# Fitting antibody loops to a gamma-glutamyl cyclotransferase

Binding an exposed protein surface means covering its nonpolar groups while compensating its polar ones for the water they lose. Here that surface belongs to an AIG2-like gamma-glutamyl cyclotransferase from Alkalimonas, and the binder is an antibody Fv, numbered sequentially along each chain. All structures and binding effects are computed estimates that await experimental confirmation.

Target: MVSLTLWLLWLWWPAPFFFTPDESVEYQQPSYQLFAYGTLRNRFVRKLVTGGDVKVTVDELAGFEREGLNIVANEAAVTVGVRMQVSKRQMQRLDRYERLGLRYCRFQVFLTSGEQAWVYQRLNGEGCEQQQQ

Starting binder: VH: QVQLKQSGPGLVQPSQSLSITCTVSGFSLTTYHIHWVRQSPGKGLEWLGVIFPNGKGQYNTPFTSRLSINKDNSKSQVFFKMNSLQSNDTAIYYCARAGRPGQFSLAYWGQGTLVTVSA VL: DILLTQSPVILSVSPGERVSFSCRASQSIQNNLHWYQQRTNGSPRLLIKYASTLNSGIPSRFSGSGSGTDFTLSINSVESEDIADYYCQQSQNSLTTFGAGTKLELK

Modelled complex:
Amino acid sequence: MVSLTLWLLWLWWPAPFFFTPDESVEYQQPSYQLFAYGTLRNRFVRKLVTGGDVKVTVDELAGFEREGLNIVANEAAVTVGVRMQVSKRQMQRLDRYERLGLRYCRFQVFLTSGEQAWVYQRLNGEGCEQQQQ
Amino acid sequence: QVQLKQSGPGLVQPSQSLSITCTVSGFSLTTYHIHWVRQSPGKGLEWLGVIFPNGKGQYNTPFTSRLSINKDNSKSQVFFKMNSLQSNDTAIYYCARAGRPGQFSLAYWGQGTLVTVSA
Amino acid sequence: DILLTQSPVILSVSPGERVSFSCRASQSIQNNLHWYQQRTNGSPRLLIKYASTLNSGIPSRFSGSGSGTDFTLSINSVESEDIADYYCQQSQNSLTTFGAGTKLELK
């Protein structure tokens, strides 16, 4: 008999593992750079999601304001976060964790440091492609 | 009322240095990148480099040894300097900014500076 | 480096005709392709960003399509003010590049 605690953790926490992004999402690069401003700033969350001890560097995202676990456009704002280099497999796990296409979209941007990174932003009802423009 | 205004010399002798100042208004250099692009009859539009909000420059490969881009945020000025000019460096030089922070789609352009390197 | 090949070099059309410009990338650039117009003695003007998004203030007769390696700029009905050079630009990475351009002229 599975304990209630283990069953609830399975329903809540492993659910990202069973999510699969849309088949149109391509993973053609050997590695990816990500900028994180939310839960992925926590080392434990990063290790759990990516399966490794991914190192981070502090950086800034201009033109966006952080609102909880989201960012919204604001030309005058700068959001502080961390950037990290991840493998192809780790990027696939991150897209599952963020429920890419269901809860979050992602887009590429050049950070204030000049580094190029992917950034997750919550869906606003317009669909991922419209939201990124 | 985003504006990029360029100044600098129009005629340059061979092996001398080119200096162009891009003075910006309506936005902050702590938020936006500033790109430099030139246009010549032989090569069309050619991207030269960018200066990021943190002051780091990145240059197109052929120019890394002779191009320097710097800025003064408080004066809203970006300084383009290229050394060792030759006749094939004759071109119109532009500074440009994207429509949004962190993008490279160049929505705002300076008026251009025609630079002629005498043969 | 990512090479952009524009074709043809010159387009000659009559007013009111539909015209299409081609830009091909040497590797996939997803939708990171932008189109510019440059009239004689003018600065470049951004028309289309991210392959298909019309820039603010650009007439609706301009449209863009494509993804990956093959991209098209179209003018539904050419007007005299559309006589210019047209360039594509990729921003797949920080070493952005431009195509060689296509000249649009009237017959």

Initially, heavy-chain loops cover the target's Phe110 to Gly114 stretch and reach its Ala62, Gly63 and Glu75. The light chain meets target Phe110, Gln116 and Gln133. Each candidate is compared with the parent sequence, the best design so far.

## Heavy-chain Val31 and Pro104, light-chain Lys53 and Asp94

With valine in place of heavy-chain Thr31, proline in place of heavy-chain Phe104, lysine in place of light-chain Thr53 and aspartate in place of light-chain Ser94, the binder is predicted to underperform the parent sequence badly. No reliable pose emerges. In the parent, Thr31 is peripheral, Thr53 hydrogen-bonds to target Gln133, and Phe104 (CDR-H3) and Ser94 (CDR-L3) lie against target Phe110. Removing a ring and adding a charge beside that nonpolar group could both hurt.

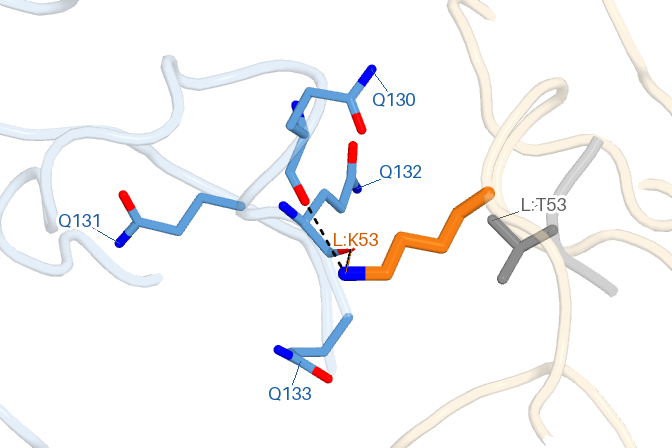
Lysine (orange) in place of light-chain Thr53 (gray), with target Gln130 to Gln133 (blue). These views use one predicted model apiece and draw its polar contacts as dashes; the text follows the consensus of the predictions, so the two can differ.

## Heavy-chain Leu52 and Arg54, light-chain Pro50 and Asn91

For the binder carrying leucine in place of heavy-chain Phe52, arginine in place of heavy-chain Asn54, proline in place of light-chain Tyr50 and asparagine in place of light-chain Ser91, predicted association is strongly disfavored. Its placement is uncertain. The parent's Phe52 and Asn54 fit CDR-H2 against target Thr112 to Gly114, while Tyr50 and Ser91 make only glancing contact. Disturbing CDR-H2 is one possible cause.

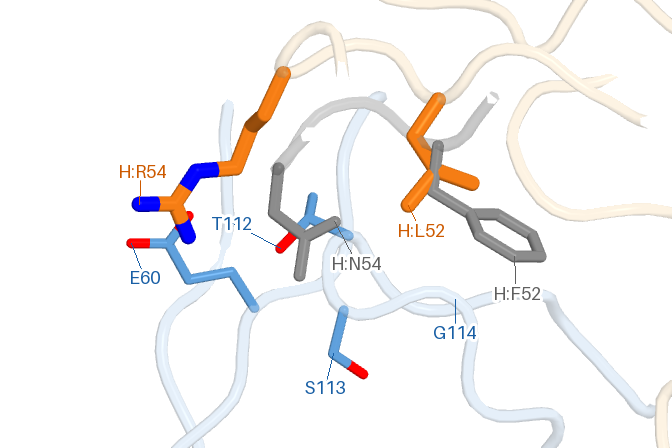
Leucine and arginine in place of heavy-chain Phe52 and Asn54, with target Thr112, Ser113 and Gly114.

## Heavy-chain Phe32, light-chain Ile30

This candidate has phenylalanine in place of heavy-chain Tyr32 and isoleucine in place of light-chain Gln30; predicted binding is enhanced. In CDR-H1, Phe32 still rests on target Glu75 but lacks tyrosine's hydrogen bond. Ile30, replacing a marginal CDR-L1 contact, has no persistent partner. Heavy-chain Thr31 and Pro101 gain packing against target Ala62 and Glu75, respectively, perhaps outweighing the lost tyrosine bond and another between heavy-chain Arg100 and the target's Gln133 backbone. Both substitutions are carried forward.

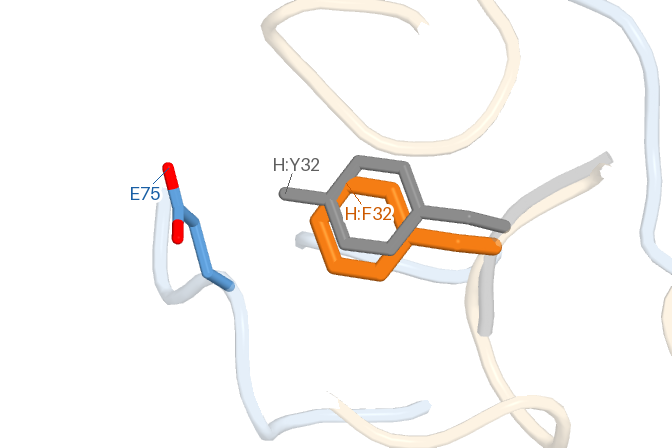
Phenylalanine in place of heavy-chain Tyr32, with target Glu75.

## Light-chain Leu31 and Phe49

Evaluating leucine in place of light-chain Asn31 and phenylalanine in place of light-chain Lys49 gives much poorer predicted binding. The complex cannot be modelled with confidence. Asn31 in CDR-L1 and Lys49 in the framework only graze target Gln133, so lost contacts explain little. Nonpolar replacements may suit this polar neighborhood poorly.

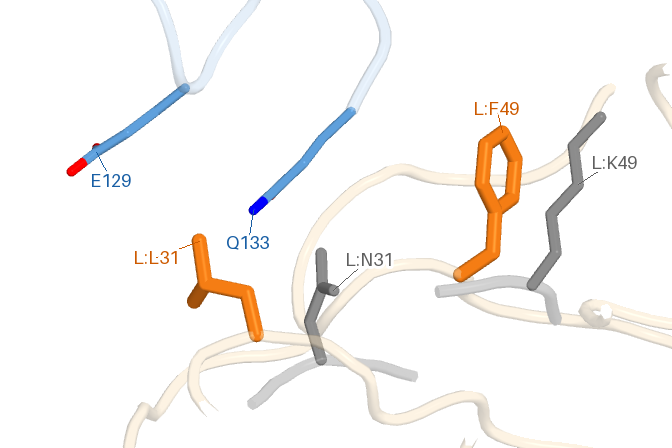
Leucine and phenylalanine in place of light-chain Asn31 and Lys49, with target Glu129 and Gln133.

## Light-chain Lys31

Once lysine is in place of light-chain Asn31, the binder is expected to grip about as tightly as the parent sequence. A faint contact with target Gln133 gives way to a salt bridge with target Glu129. Exposed ion pairs often barely repay the cost of shedding water, which may apply here. The parent stays.

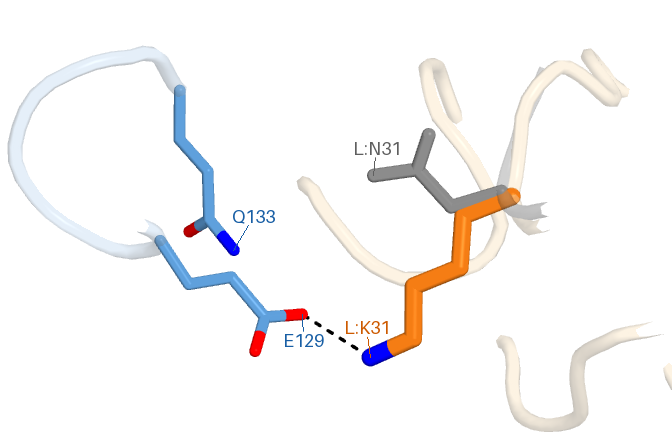
Lysine in place of light-chain Asn31, with target Glu129 and Gln133.

## Heavy-chain Ala53, Ala99 and Lys100, light-chain Lys31

The candidate with alanine in place of heavy-chain Pro53, alanine in place of heavy-chain Gly99, lysine in place of heavy-chain Arg100 and lysine in place of light-chain Asn31 shows better predicted binding. In CDR-H2, Ala53 keeps the packing against target Thr112 and adds a backbone hydrogen bond to it, plausibly through the amide hydrogen that proline lacks.

In CDR-H3, Lys100 bonds to the target's Gln133 backbone, whereas arginine bonded to Gln132. Ala99 and Lys31 remain marginal. Heavy-chain His33 gains hydrogen bonds to the target's Phe110 and Leu111 backbone and contact with Thr112. The credit cannot be divided, and all four substitutions enter the parent sequence.

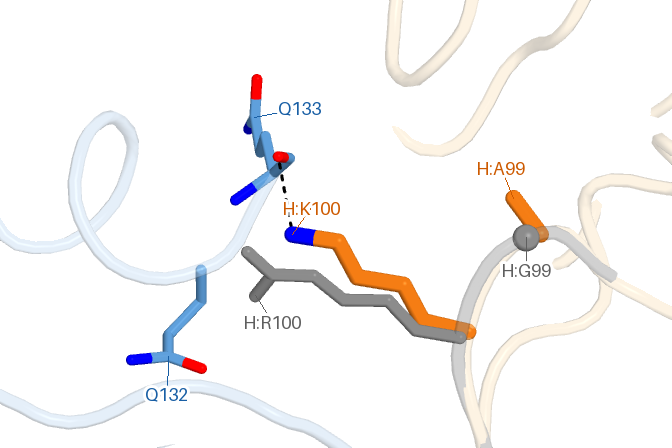
Alanine and lysine in place of heavy-chain Gly99 and Arg100, with target Gln132 and Gln133.

## Heavy-chain Met103, light-chain Gly94

With methionine in place of heavy-chain Gln103 and glycine in place of light-chain Ser94, the binder is predicted to fall far short of the parent sequence. Its pose is unresolved. Methionine cannot reproduce the hydrogen bond from Gln103 in CDR-H3 to the target's Gln132 backbone, and glycine removes a side chain adjoining target Phe110. Either loss could matter.

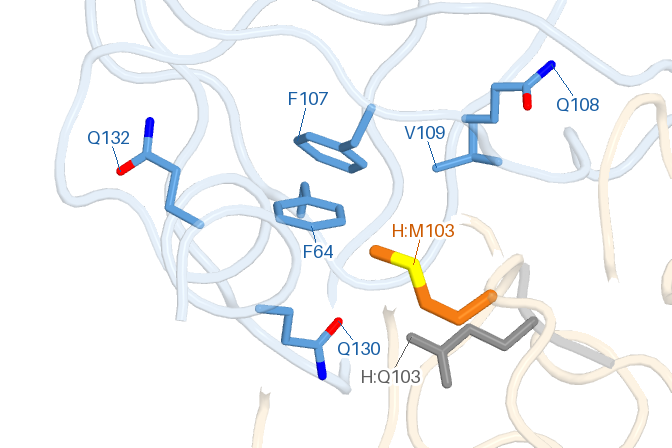
Methionine in place of heavy-chain Gln103, with target residues including Gln108, Gln130 and Gln132.

## Heavy-chain Thr33, Asn97, Met102 and Trp104

For a heavy chain carrying threonine in place of His33, asparagine in place of Arg97, methionine in place of Gly102 and tryptophan in place of Phe104, predicted association is heavily disfavored. No dependable pose is found. Arg97 is peripheral, but the parent's His33 and Gly102 bond to the target's Phe110 backbone, and Phe104 packs against that residue. Added bulk in CDR-H3 may prevent this close approach.

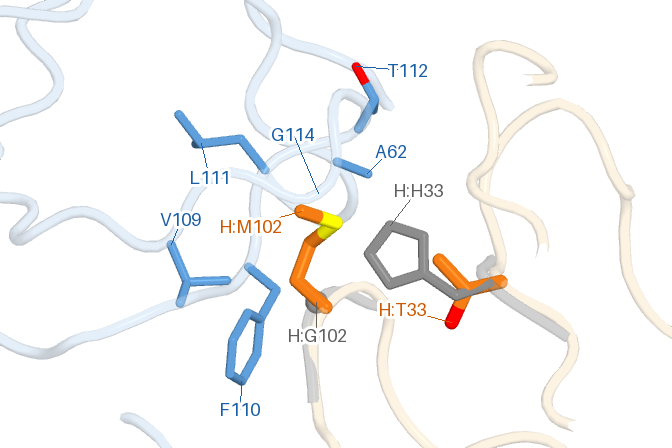
Threonine and methionine in place of heavy-chain His33 and Gly102, overlaid on the parent pose with target Phe110, Leu111 and Thr112.

## Heavy-chain Asp30

Here aspartate stands in place of heavy-chain Thr30; predicted binding is sharply diminished. Threonine in CDR-H1 only brushes target Thr112, and aspartate finds no stable partner. Heavy-chain Ala53, however, loses its backbone hydrogen bond to target Thr112, suggesting that position 30 helps seat the neighboring loop. The substitution is dropped.

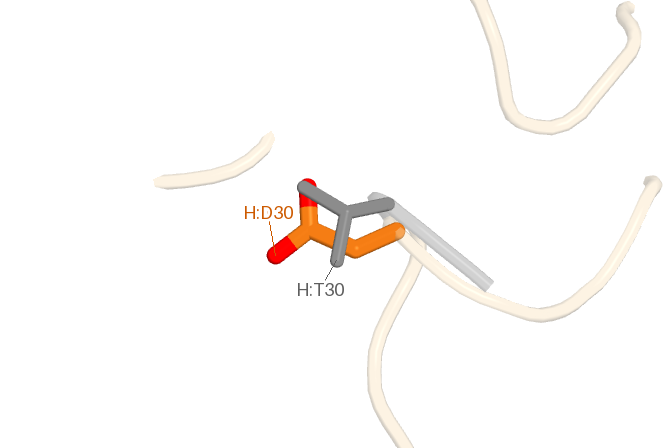
Aspartate in place of heavy-chain Thr30, with no target residue close enough to draw.

## Heavy-chain Tyr52, light-chain Gly50

Assessing tyrosine in place of heavy-chain Phe52 and glycine in place of light-chain Tyr50 gives far weaker predicted binding. The binder has no well-defined placement. In the parent, Phe52 covers target Ser113 and Gly114, and Tyr50 in CDR-L2 now leans on target Gln133. The added hydroxyl may crowd the first contact, while glycine removes the ring that makes the second.

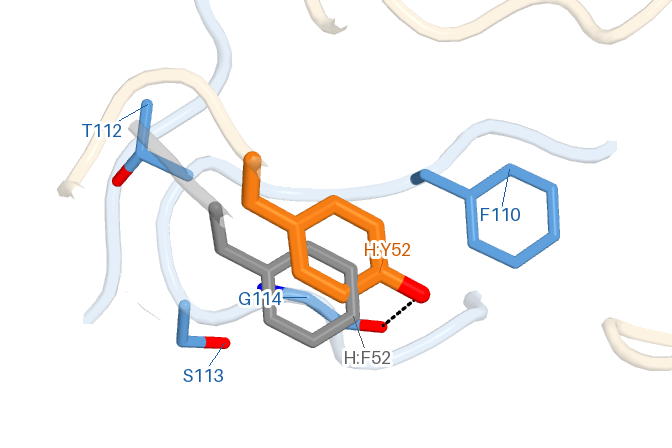
Tyrosine in place of heavy-chain Phe52, with target Phe110, Ser113 and Gly114.

## Heavy-chain Ala101, light-chain Thr91

Once alanine is in place of heavy-chain Pro101 and threonine in place of light-chain Ser91, the predicted grip is about as tight as before. Ala101 in CDR-H3 retains contact with target Ala62 but gives up Gly63 and Glu75. Thr91 in CDR-L3, like serine, only skims target Phe110 and Gln116. Both positions seem to tolerate modest changes, and the parent stays.

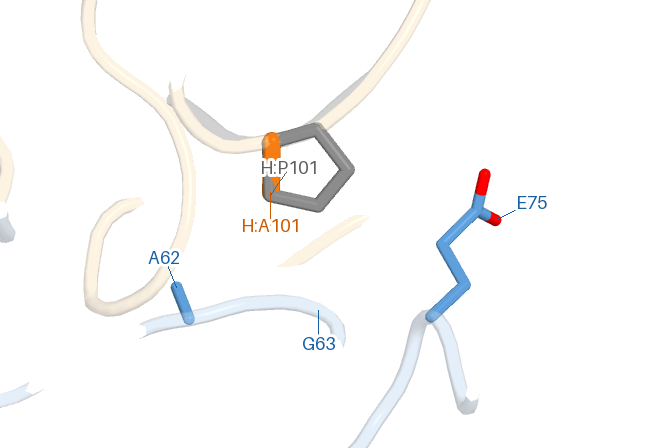
Alanine in place of heavy-chain Pro101, with target Ala62, Gly63 and Glu75.

## Heavy-chain Gln100 and Leu104

The candidate with glutamine in place of heavy-chain Lys100 and leucine in place of heavy-chain Phe104 shows much poorer predicted binding. Its pose is indeterminate. CDR-H3 loses both the charged group bonding to the target's Gln133 backbone and the ring against target Phe110. Leucine is nonpolar but may be a poor substitute for a flat aromatic face.

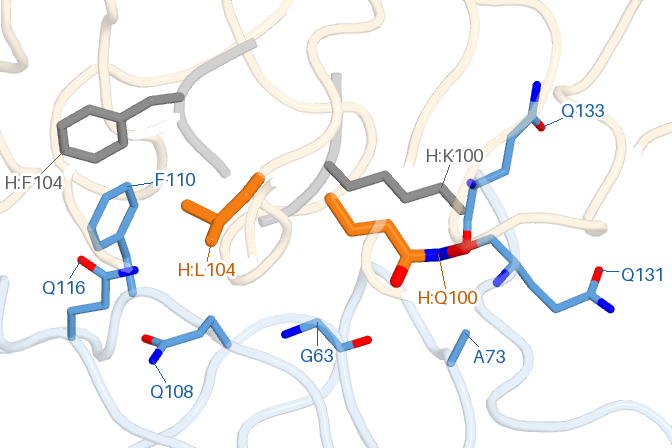
Glutamine and leucine in place of heavy-chain Lys100 and Phe104, with target residues including Phe110 and Gln133.

## Heavy-chain Ile104, light-chain Tyr94

With isoleucine in place of heavy-chain Phe104 and tyrosine in place of light-chain Ser94, the binder is predicted to trail the parent sequence widely. No convincing complex emerges. Both original residues adjoin target Phe110, and exchanging a ring for a branched chain on one side while enlarging the other probably spoils the fit.

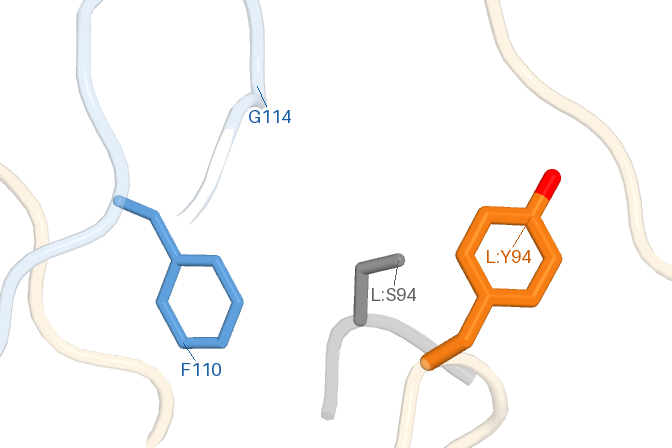
Tyrosine in place of light-chain Ser94, overlaid on the parent pose with target Phe110 and Gly114.

## Heavy-chain Gln52

For the binder carrying glutamine in place of heavy-chain Phe52, predicted association is disfavored relative to the parent sequence. The pose shifts. Phenylalanine covers target Ser113 and Gly114, whereas glutamine touches target Phe110 and Gly114 and bonds to the latter's backbone. That bond apparently cannot make up for the ring's fit, so Phe52 stays.

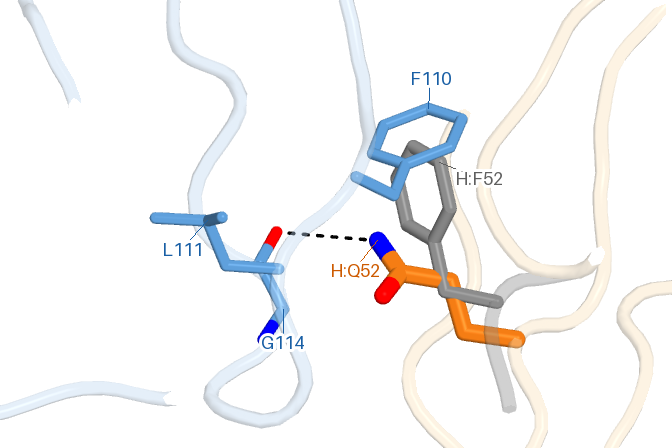
Glutamine in place of heavy-chain Phe52, with the parent overlaid on the new pose beside target Phe110, Leu111 and Gly114.

## Heavy-chain Phe33

This candidate has phenylalanine in place of heavy-chain His33; predicted binding is enhanced. The CDR-H1 residue gives up hydrogen bonds to the target's Phe110 and Leu111 backbone and packs against target Phe110 and Thr112. A nonpolar ring may cover this patch at a lower cost in displaced water.

Heavy-chain Lys100 now forms a salt bridge with target Glu75 and touches target Gln130, to which heavy-chain Gln103 hydrogen-bonds. Lys100 and light-chain Thr53 lose their bonds to target Gln133. This rearrangement may contribute to the gain, and Phe33 is carried forward.

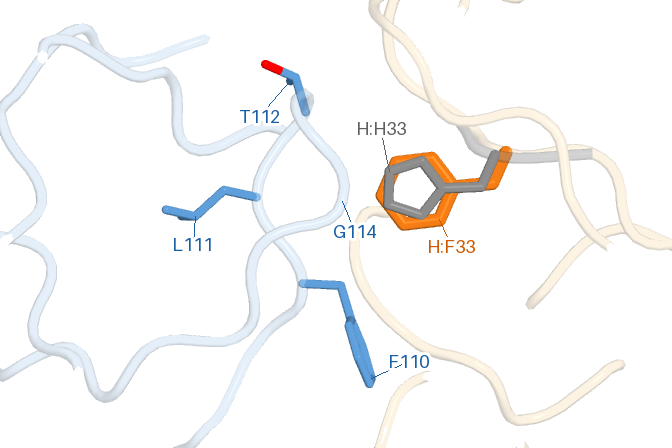
Phenylalanine in place of heavy-chain His33, with target Phe110, Leu111 and Thr112.

## Heavy-chain Lys31, Thr54 and Tyr56, light-chain Phe30

Evaluating lysine in place of heavy-chain Thr31, threonine in place of heavy-chain Asn54, tyrosine in place of heavy-chain Lys56 and phenylalanine in place of light-chain Ile30 yields far poorer computed binding. No trustworthy pose results. Lys56 and Ile30 are marginal in the parent, but Thr31 meets target Ala62 and Asn54 bonds backbone to backbone with target Thr112. A longer side chain at 31 or branching at 54 could disturb these close contacts.

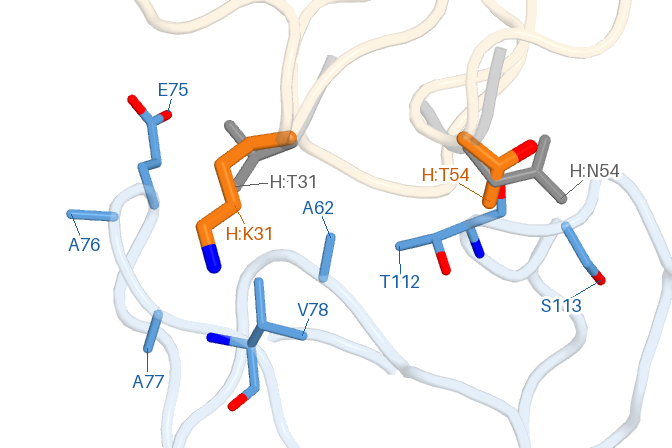
Lysine and threonine in place of heavy-chain Thr31 and Asn54, overlaid on the parent pose with target residues including Ala62, Thr112 and Ser113.

## The resulting design

The best design carries heavy-chain Phe32, Phe33, Ala53, Ala99 and Lys100 with light-chain Ile30 and Lys31. It is predicted to bind far better than the starting binder, through a confidently modelled interface.

Final binder: VH: QVQLKQSGPGLVQPSQSLSITCTVSGFSLTTFFIHWVRQSPGKGLEWLGVIFANGKGQYNTPFTSRLSINKDNSKSQVFFKMNSLQSNDTAIYYCARAAKPGQFSLAYWGQGTLVTVSA VL: DILLTQSPVILSVSPGERVSFSCRASQSIIKNLHWYQQRTNGSPRLLIKYASTLNSGIPSRFSGSGSGTDFTLSINSVESEDIADYYCQQSQNSLTTFGAGTKLELK

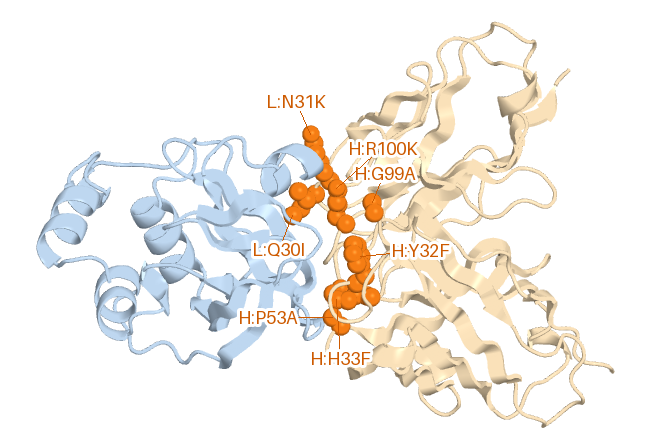
The final complex, with the target pale blue, the binder pale orange and the substituted side chains as orange spheres.

## What this target wants

The predictions favor aromatic packing along the target's Phe110 to Gly114 stretch: heavy-chain Phe33 and Phe104 against Phe110, heavy-chain Phe52 over Ser113 and Gly114, and a small light-chain Ser94 alongside. Backbone hydrogen bonds secure this fit, from heavy-chain Gly102 to target Phe110 and from heavy-chain Ala53 and Asn54 to target Thr112.

Around that core, the models favor compact heavy-chain residues at 31 and 101 near target Ala62, a positive Lys100 by target Glu75 and a polar Gln103 by target Gln130. Light-chain Tyr50, Thr53 and Gln92 meet target Gln131, Gln130 and Gln116, respectively.

The clearest things to avoid are aspartate at heavy-chain 30 and glutamine at heavy-chain 52, each predicted to weaken binding on its own. Replacing heavy-chain Phe104 or Asn54, or light-chain Ser94, also looks risky, though those changes appear only in combinations. An added hydrogen bond or salt bridge does not by itself ensure a predicted gain.